The target is a DivIVA domain-containing protein from a Candidatus Moranbacteria bacterium.

Target sequence: MMTYDIDPNRSFEQNIFFEVKRRAHEQGVTDLNEYLDLVTEVIAEKLDDGVLTKHDDLTQLRSDLEHRFSELGDVTDEY

Starting nanobody, numbered sequentially along the chain: QVKLQQSGGGLVQPGGSLRLSCAASESSAVYQRMGWYRQAPGNQRELVATIGSYGGINYADSVKGRFTISRDNAKNTVYLQMNNLEPGDTAVYYCNLDLTDRYLRFYDYWGQGTQVTVSS

In silico complex, binder last:
Amino acid sequence: MMTYDIDPNRSFEQNIFFEVKRRAHEQGVTDLNEYLDLVTEVIAEKLDDGVLTKHDDLTQLRSDLEHRFSELGDVTDEY
Amino acid sequence: QVKLQQSGGGLVQPGGSLRLSCAASESSAVYQRMGWYRQAPGNQRELVATIGSYGGINYADSVKGRFTISRDNAKNTVYLQMNNLEPGDTAVYYCNLDLTDRYLRFYDYWGQGTQVTVSS
Repeated sequence: MMTYDIDPNRSFEQNIFFEVKRRAHEQGVTDLNEYLDLVTEVIAEKLDDGVLTKHDDLTQLRSDLEHRFSELGDVTDEY
Repeated sequence: QVKLQQSGGGLVQPGGSLRLSCAASESSAVYQRMGWYRQAPGNQRELVATIGSYGGINYADSVKGRFTISRDNAKNTVYLQMNNLEPGDTAVYYCNLDLTDRYLRFYDYWGQGTQVTVSS
């Protein structure tokens, strides 16, 4: 069954999470504060290239991504 | 509190050039976007050019190819090189700094403005 993202913010959230997860694995990040620094860094890059703007609810996006911190240990869920 | 020091501006003939500078005092931010907006009498303030911390640049269509924005990170200073100036470029030019803190909150700072006049 094909699934669609009907919420654009959720599509961006998933893309950001995958990038953060990739960087966290590459850098050996296991701490919540370091994880949140990566989240902030990726969001800042999206602000720079114009994909996100100050008119997006970035505080909520950061909070949603914070709640996904526990998923960093799920290395096999992408097979 | 961030302070912005603008310099440059003045009177120039059509086809001439000017260079604007804007230096920001030290700040703790995870992302910055700096640049210029301009306002002619009777008009709304409009974007001219901005540059982000990672080098992302945005120009108004009316200035593309004539204006060049650049950044010196060591001096926390941005520059606007304005070439082939036209009378329609006459305005007060305001330096803008938009900061993003580690919690992704936005803070805007504005310079005092400098007059650019293009007149034959």

Computation, not measurement, supplies every structure here and every verdict on whether binding rises, falls or holds.

## Round 1: Position 106

What does F106→V do in the nanobody's CDR3?

Prediction: The variant is expected to be a stronger binder, and becomes the working design. Phenylalanine lay against the target's L47, K54 and L58, while valine reaches only K54. However, the binder's D98 now rests against K54, and its Y31 adds a hydrogen bond to the target's D48 backbone. A smaller side chain may let its neighbours settle closer.

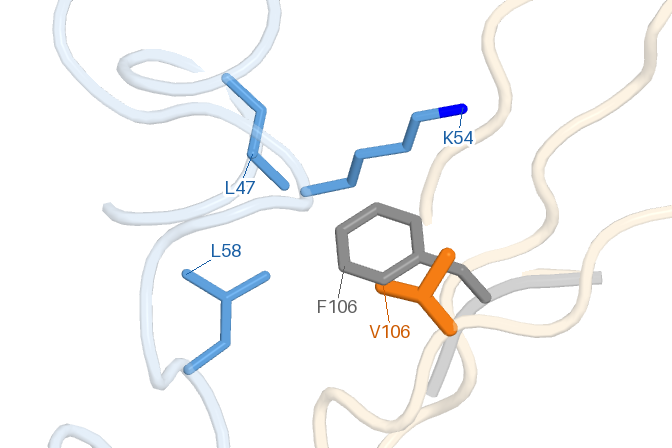
F106→V beside target L47, K54 and L58, with the old side chain gray, the new one orange and target residues blue. Only one of the repeated predictions is pictured each time, with dashes for its possible hydrogen bonds; the text goes by what most predictions agree on, which may be fewer bonds.

## Round 2: Positions 54, 56 and 105

How does Y54→I + G56→Y + R105→N fare?

Prediction: Affinity is expected to fall sharply, and the complex cannot be modelled reliably. The binder's Y54 covered target A44, E45 and D48, its G56 backbone hydrogen-bonded to D48, and its R105 touched target T59. Tyrosine may crowd the space glycine occupied, but no swap is isolated.

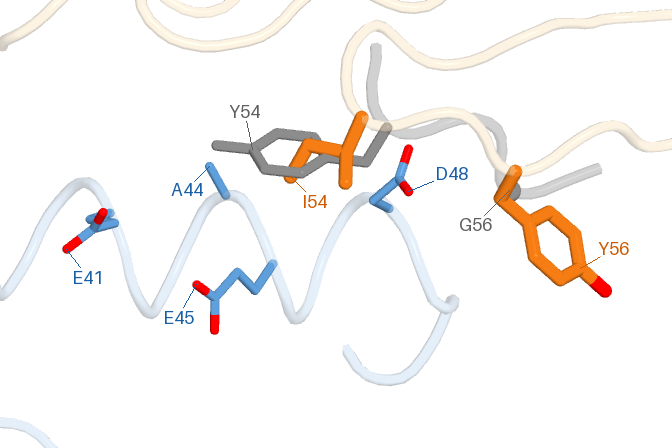
Y54→I and G56→Y near target A44, E45 and D48.

## Round 3: Position 99

Does L99→E matter in CDR3?

Prediction: Affinity is expected to stay about level, and the working design keeps leucine. Neither side chain makes lasting contact with the target, which probably explains why a new charge is tolerated.

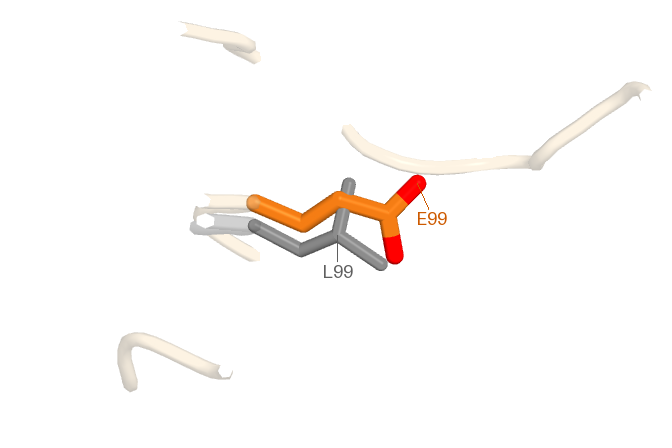
L99→E, with no target residue close enough to draw.

## Round 4: Position 98

What follows from D98→Y?

Prediction: This is expected to be a much weaker binder, so aspartate stays. Tyrosine lies against target L47 and K54 but cannot replace the salt bridge to K54. The binder's R33 also loses its hydrogen bond to the target's D48 backbone. A salt bridge gained between binder R102 and target D37 apparently cannot compensate.

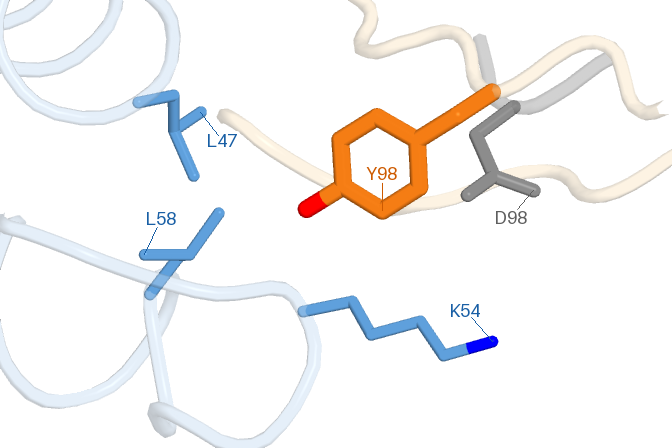
D98→Y beside target L47, K54 and L58.

## Round 5: Positions 52 and 108

What about G52→V + D108→W?

Prediction: The pair is expected to reduce affinity greatly and is dropped. The original residues only grazed the target, G52 at D48 and D108 at K54. Both replacements add bulk, which may not fit, though the variant yields no trustworthy placement to check.

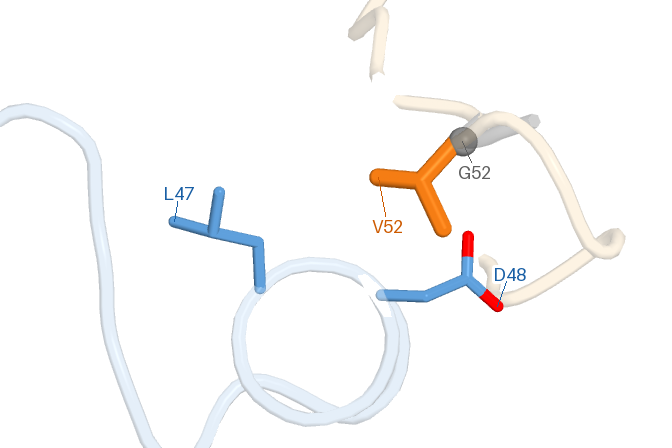
G52→V near target L47 and D48, with the variant overlaid on the earlier pose.

## Round 6: Positions 102 and 104

How does CDR3 respond to R102→D + L104→T?

Prediction: A far weaker binder is expected, with no dependable binding geometry. The binder's R102 hydrogen-bonded through its backbone to target R62, and its L104 nestled against target I43, L58 and R62. Threonine offers less hydrophobic surface, and aspartate brings negative charge toward an acidic target. Either could be responsible, and neither is kept.

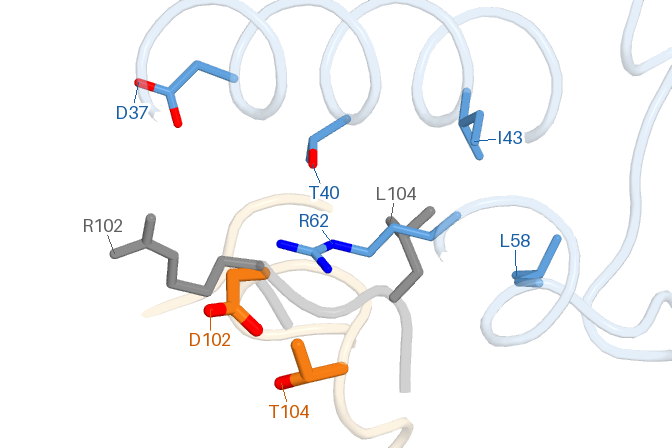
R102→D and L104→T overlaid on the earlier pose, near target D37, I43, L58 and R62.

## Round 7: Position 106

What happens with V106→G?

Prediction: The swap is expected to reduce affinity, so valine remains. Glycine loses contact with target K54, and the salt bridge from binder D98 to that lysine disappears too. Since valine also outperforms phenylalanine, a modest side chain seems best, perhaps because it steadies the lysine without crowding it.

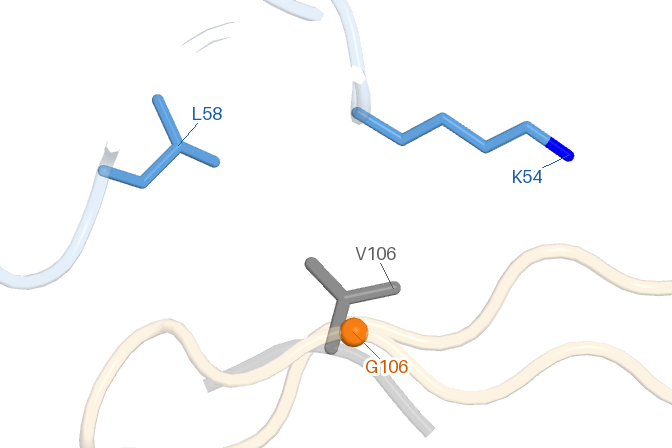
V106→G beside target K54 and L58.

## Round 8: Positions 31, 98 and 104

Where does Y31→Q + D98→Y + L104→Q lead?

Prediction: The variant is expected to bind far more weakly and is set aside. It adopts a different pose, with Q31 by target S11, Y98 by G50, and Q104 against E19 and hydrogen-bonded to K46. The original residues held target D48, K54 and the I43/L58 patch respectively. D98→Y is already costly alone, so the glutamines' share is unclear.

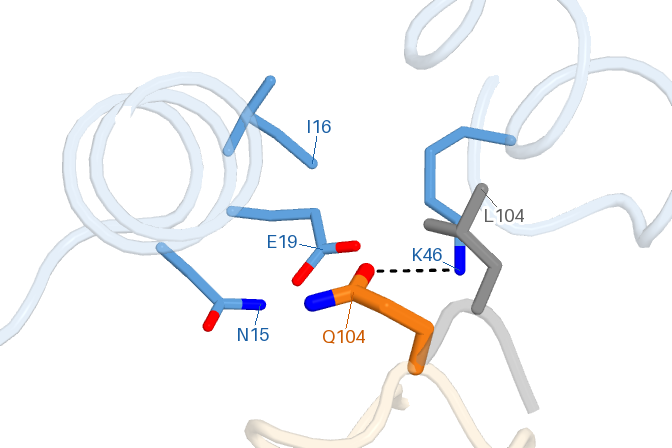
L104→Q near target E19 and K46, with the old binder overlaid on the new pose.

## Round 9: Positions 54 and 56

What does Y54→A + G56→S do in CDR2?

Prediction: A large drop in affinity is expected, leaving the working design as it is. Serine hydrogen-bonds to both the side chain and backbone of target D48, and binder T100 gains contact with target L47. But alanine gives up tyrosine's coverage of target A44 and E45, while binder Y31 and S53 each lose a hydrogen bond to D48. Local gains seem outweighed by the wider disruption.

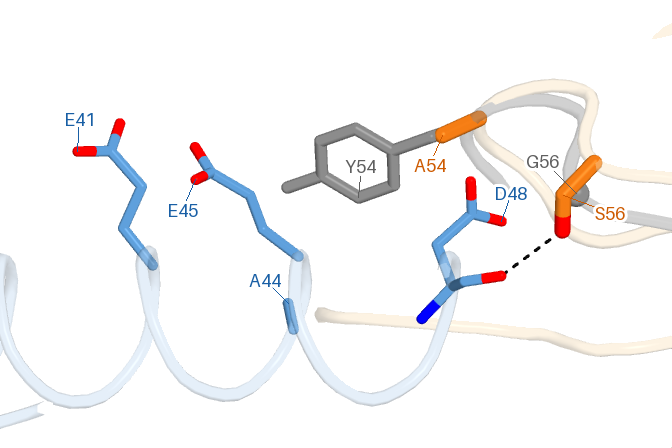
Y54→A and G56→S beside target A44, E45 and D48.

## Round 10: Positions 104 and 105

How does L104→M + R105→Y compare?

Prediction: Together they are expected to enhance affinity, and both enter the working design. Methionine keeps leucine's contacts with target I43, L58 and R62 and extends to T40 and T59. Tyrosine rests on T59, as arginine did. A long, flexible side chain plausibly fills this patch between helices better, though either swap could supply the gain.

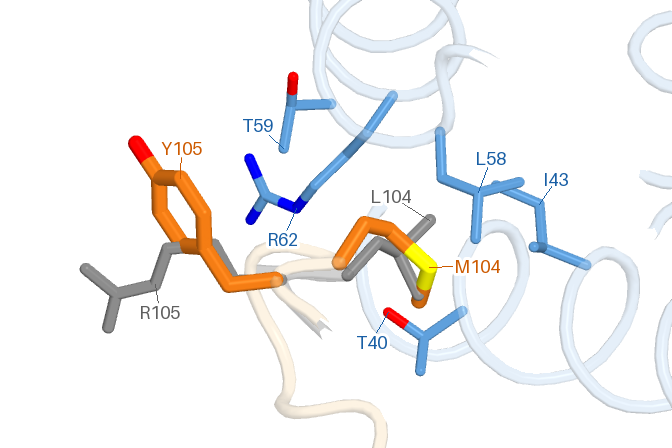
L104→M and R105→Y against target T40, I43, L58, T59 and R62.

## Round 11: Positions 32, 100 and 108

What comes of Q32→K + T100→V + D108→E?

Prediction: A stronger binder is expected, and all three swaps carry forward. Valine, the nonpolar counterpart of threonine, turns a glancing touch on target L47 into proper packing. Glutamate reaches farther than aspartate and forms a salt bridge with target K54. CDR1 position 32 stays out of steady contact. The new contacts are plausible causes, but their contributions cannot be separated.

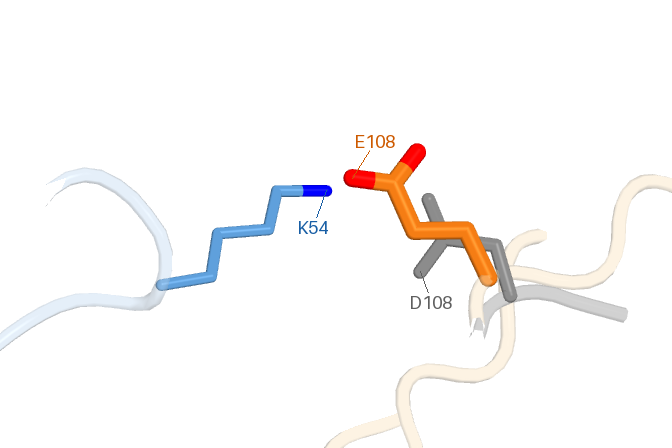
D108→E beside target K54.

## Round 12: Positions 33, 54 and 98

What is the effect of R33→D + Y54→F + D98→E?

Prediction: The combination is expected to reduce affinity severely and is discarded. F54 and E98 preserve their predecessors' contacts. D33 trades arginine's salt bridge and hydrogen bond with target D48 for a salt bridge to target K54, and binder Y31 loses its bond to the D48 backbone. Reversing the charge beside D48 is the likeliest cause.

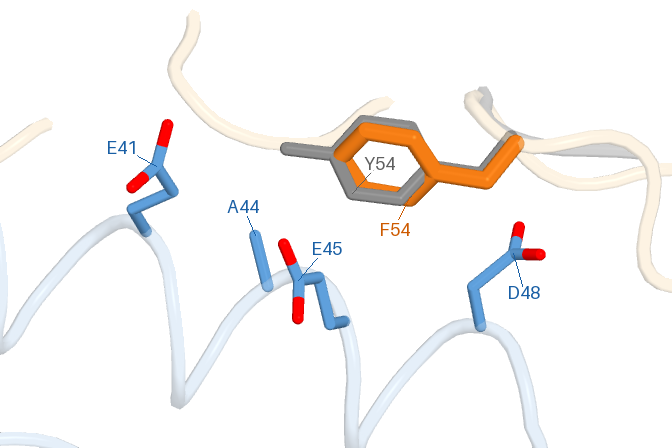
Y54→F beside target A44, E45 and D48.

## Round 13: Positions 30 and 100

How about V30→I + V100→L?

Prediction: This is expected to be a weaker binder, so both valines stay. Position 30 still meets target T40, and position 100 still meets L47. The larger side chains find no new partners, and the contacts do not explain the decline.

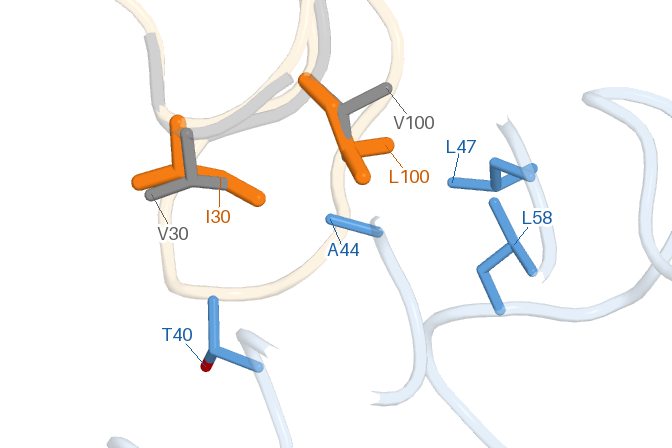
V30→I and V100→L near target T40 and L47.

## Round 14: Position 33

What does R33→F change in CDR1?

Prediction: The swap is expected to reduce affinity and is not adopted. Phenylalanine gives up the salt bridge and hydrogen bond to target D48. It leans on target L47 instead, while binder V100 loses that same contact. As with aspartate here, removing a positive partner for D48 appears costly.

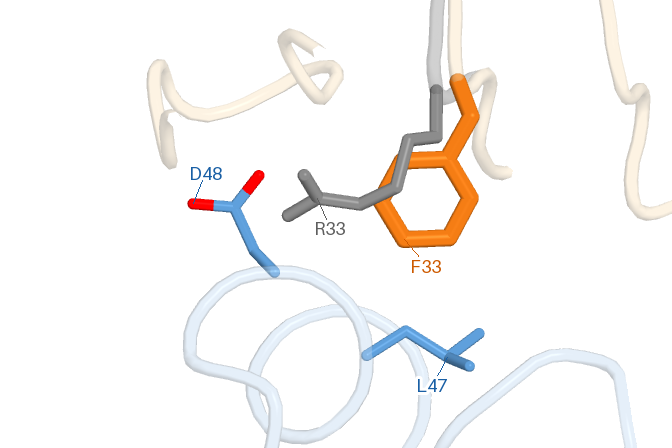
R33→F beside target L47 and D48.

## Round 15: Positions 103, 105 and 106

How does Y103→H + Y105→L + V106→F perform?

Prediction: A weaker binder is expected, and the working design stands. H103 remains peripheral, and L105 only brushes target T59. F106 spreads across target L47, T53, K54 and L58, but binder V100 shifts from L47 to L58. The Y31 and D98 contacts gained in round 1 also vanish, consistent with phenylalanine crowding its neighbours, although the other swaps may contribute.

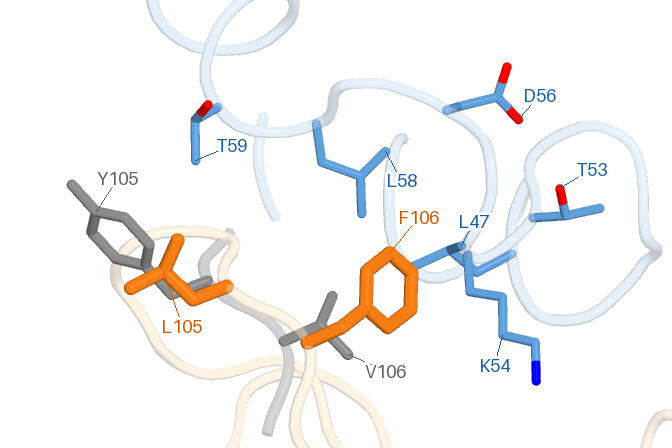
V106→F and Y105→L near target L47, K54, L58 and T59.

## Round 16: Positions 56 and 108

What results from G56→R + E108→Q?

Prediction: Affinity is expected to drop steeply, so neither is retained. Arginine keeps the backbone hydrogen bond to target D48 and lies against D48 and D49, without forming a salt bridge. Neutral glutamine loses the salt bridge to target K54, and binder Y31 loses its bond to the D48 backbone. Lost charge pairing and added bulk could both matter.

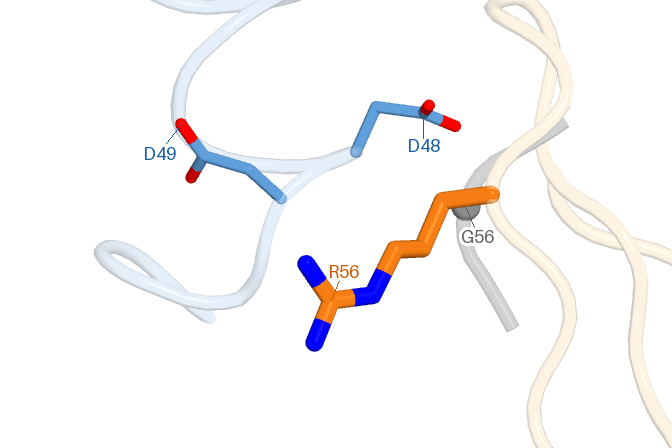
G56→R beside target D48 and D49.

## Round 17: Position 54

What does Y54→F do alone?

Prediction: An equally strong binder, or nearly so, is expected, and the working design keeps tyrosine. Phenylalanine covers the same target A44, E45 and D48 and retains the backbone hydrogen bond. The hydroxyl seems dispensable, which points to the other swaps for round 12's loss.

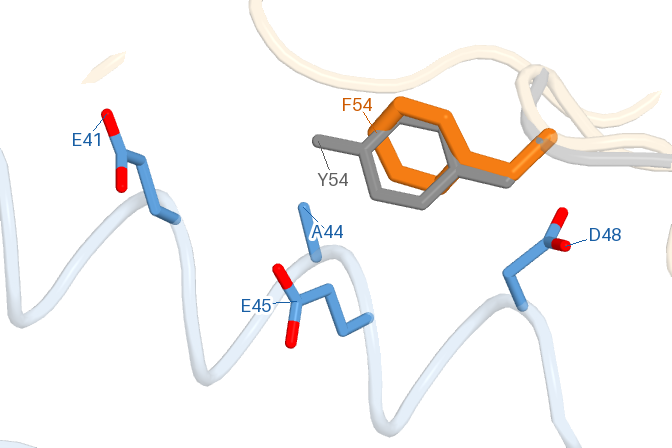
Y54→F against target A44, E45 and D48.

## Round 18: Positions 52, 102 and 105

How does G52→K + R102→W + Y105→Q turn out?

Prediction: The variant is expected to be a much weaker binder and is not kept. No credible arrangement emerges for the complex. Previously, G52 skimmed target D48, R102's backbone bonded to R62, and Y105 rested on T59. Crowding at position 52 would fit round 5 too, but remains unproven.

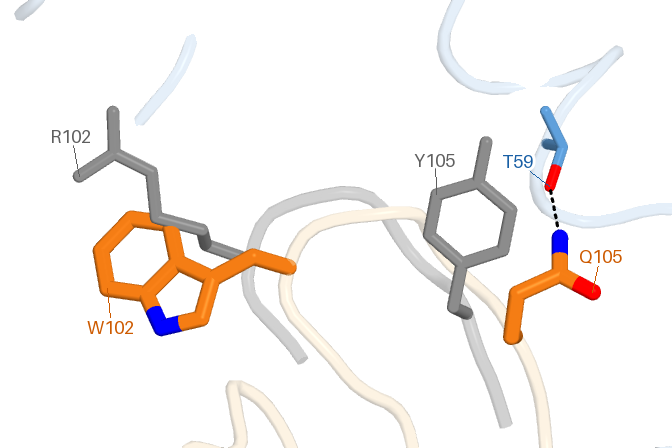
R102→W and Y105→Q, with target T59.

## The resulting design

The best design comes from round 11 and carries Q32→K + T100→V + L104→M + R105→Y + F106→V + D108→E. It is expected to be a far stronger binder than the start, with a confidently modelled interface.

Final sequence: QVKLQQSGGGLVQPGGSLRLSCAASESSAVYKRMGWYRQAPGNQRELVATIGSYGGINYADSVKGRFTISRDNAKNTVYLQMNNLEPGDTAVYYCNLDLVDRYMYVYEYWGQGTQVTVSS

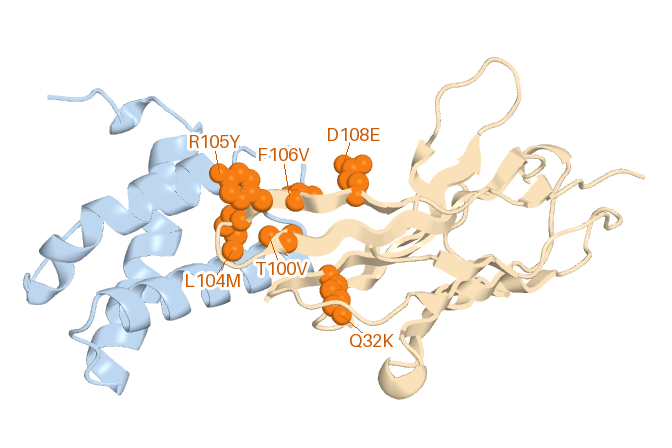
The final complex, with the target pale blue, the binder pale orange and side chains that differ from the start as orange spheres.

The predictions favor a binder that surrounds the target's helical D48 with polar partners: a positive R33, hydrogen bonds from Y31, and the CDR2 backbone from S53 to G56. An aromatic ring at binder position 54, tyrosine or phenylalanine, suits the neighbouring target A44 and E45. For the target's loop residue K54, they favor acidic side chains at binder positions 98 and 108, with a compact valine at 106.

Nonpolar contacts complete the modelled interface: binder M104 over target I43 and L58, Y105 on T59, and valines at 30 and 100 against T40 and L47. Several of these arrived in combination, so their individual value is uncertain.

The predictions disfavor trading the salt bridges at binder positions 33 and 98 for aromatic contact, or making position 106 either bulky or glycine. Every variant replacing binder G52, G56 or R102, or putting a polar residue at 104, also fared badly, though always alongside other swaps.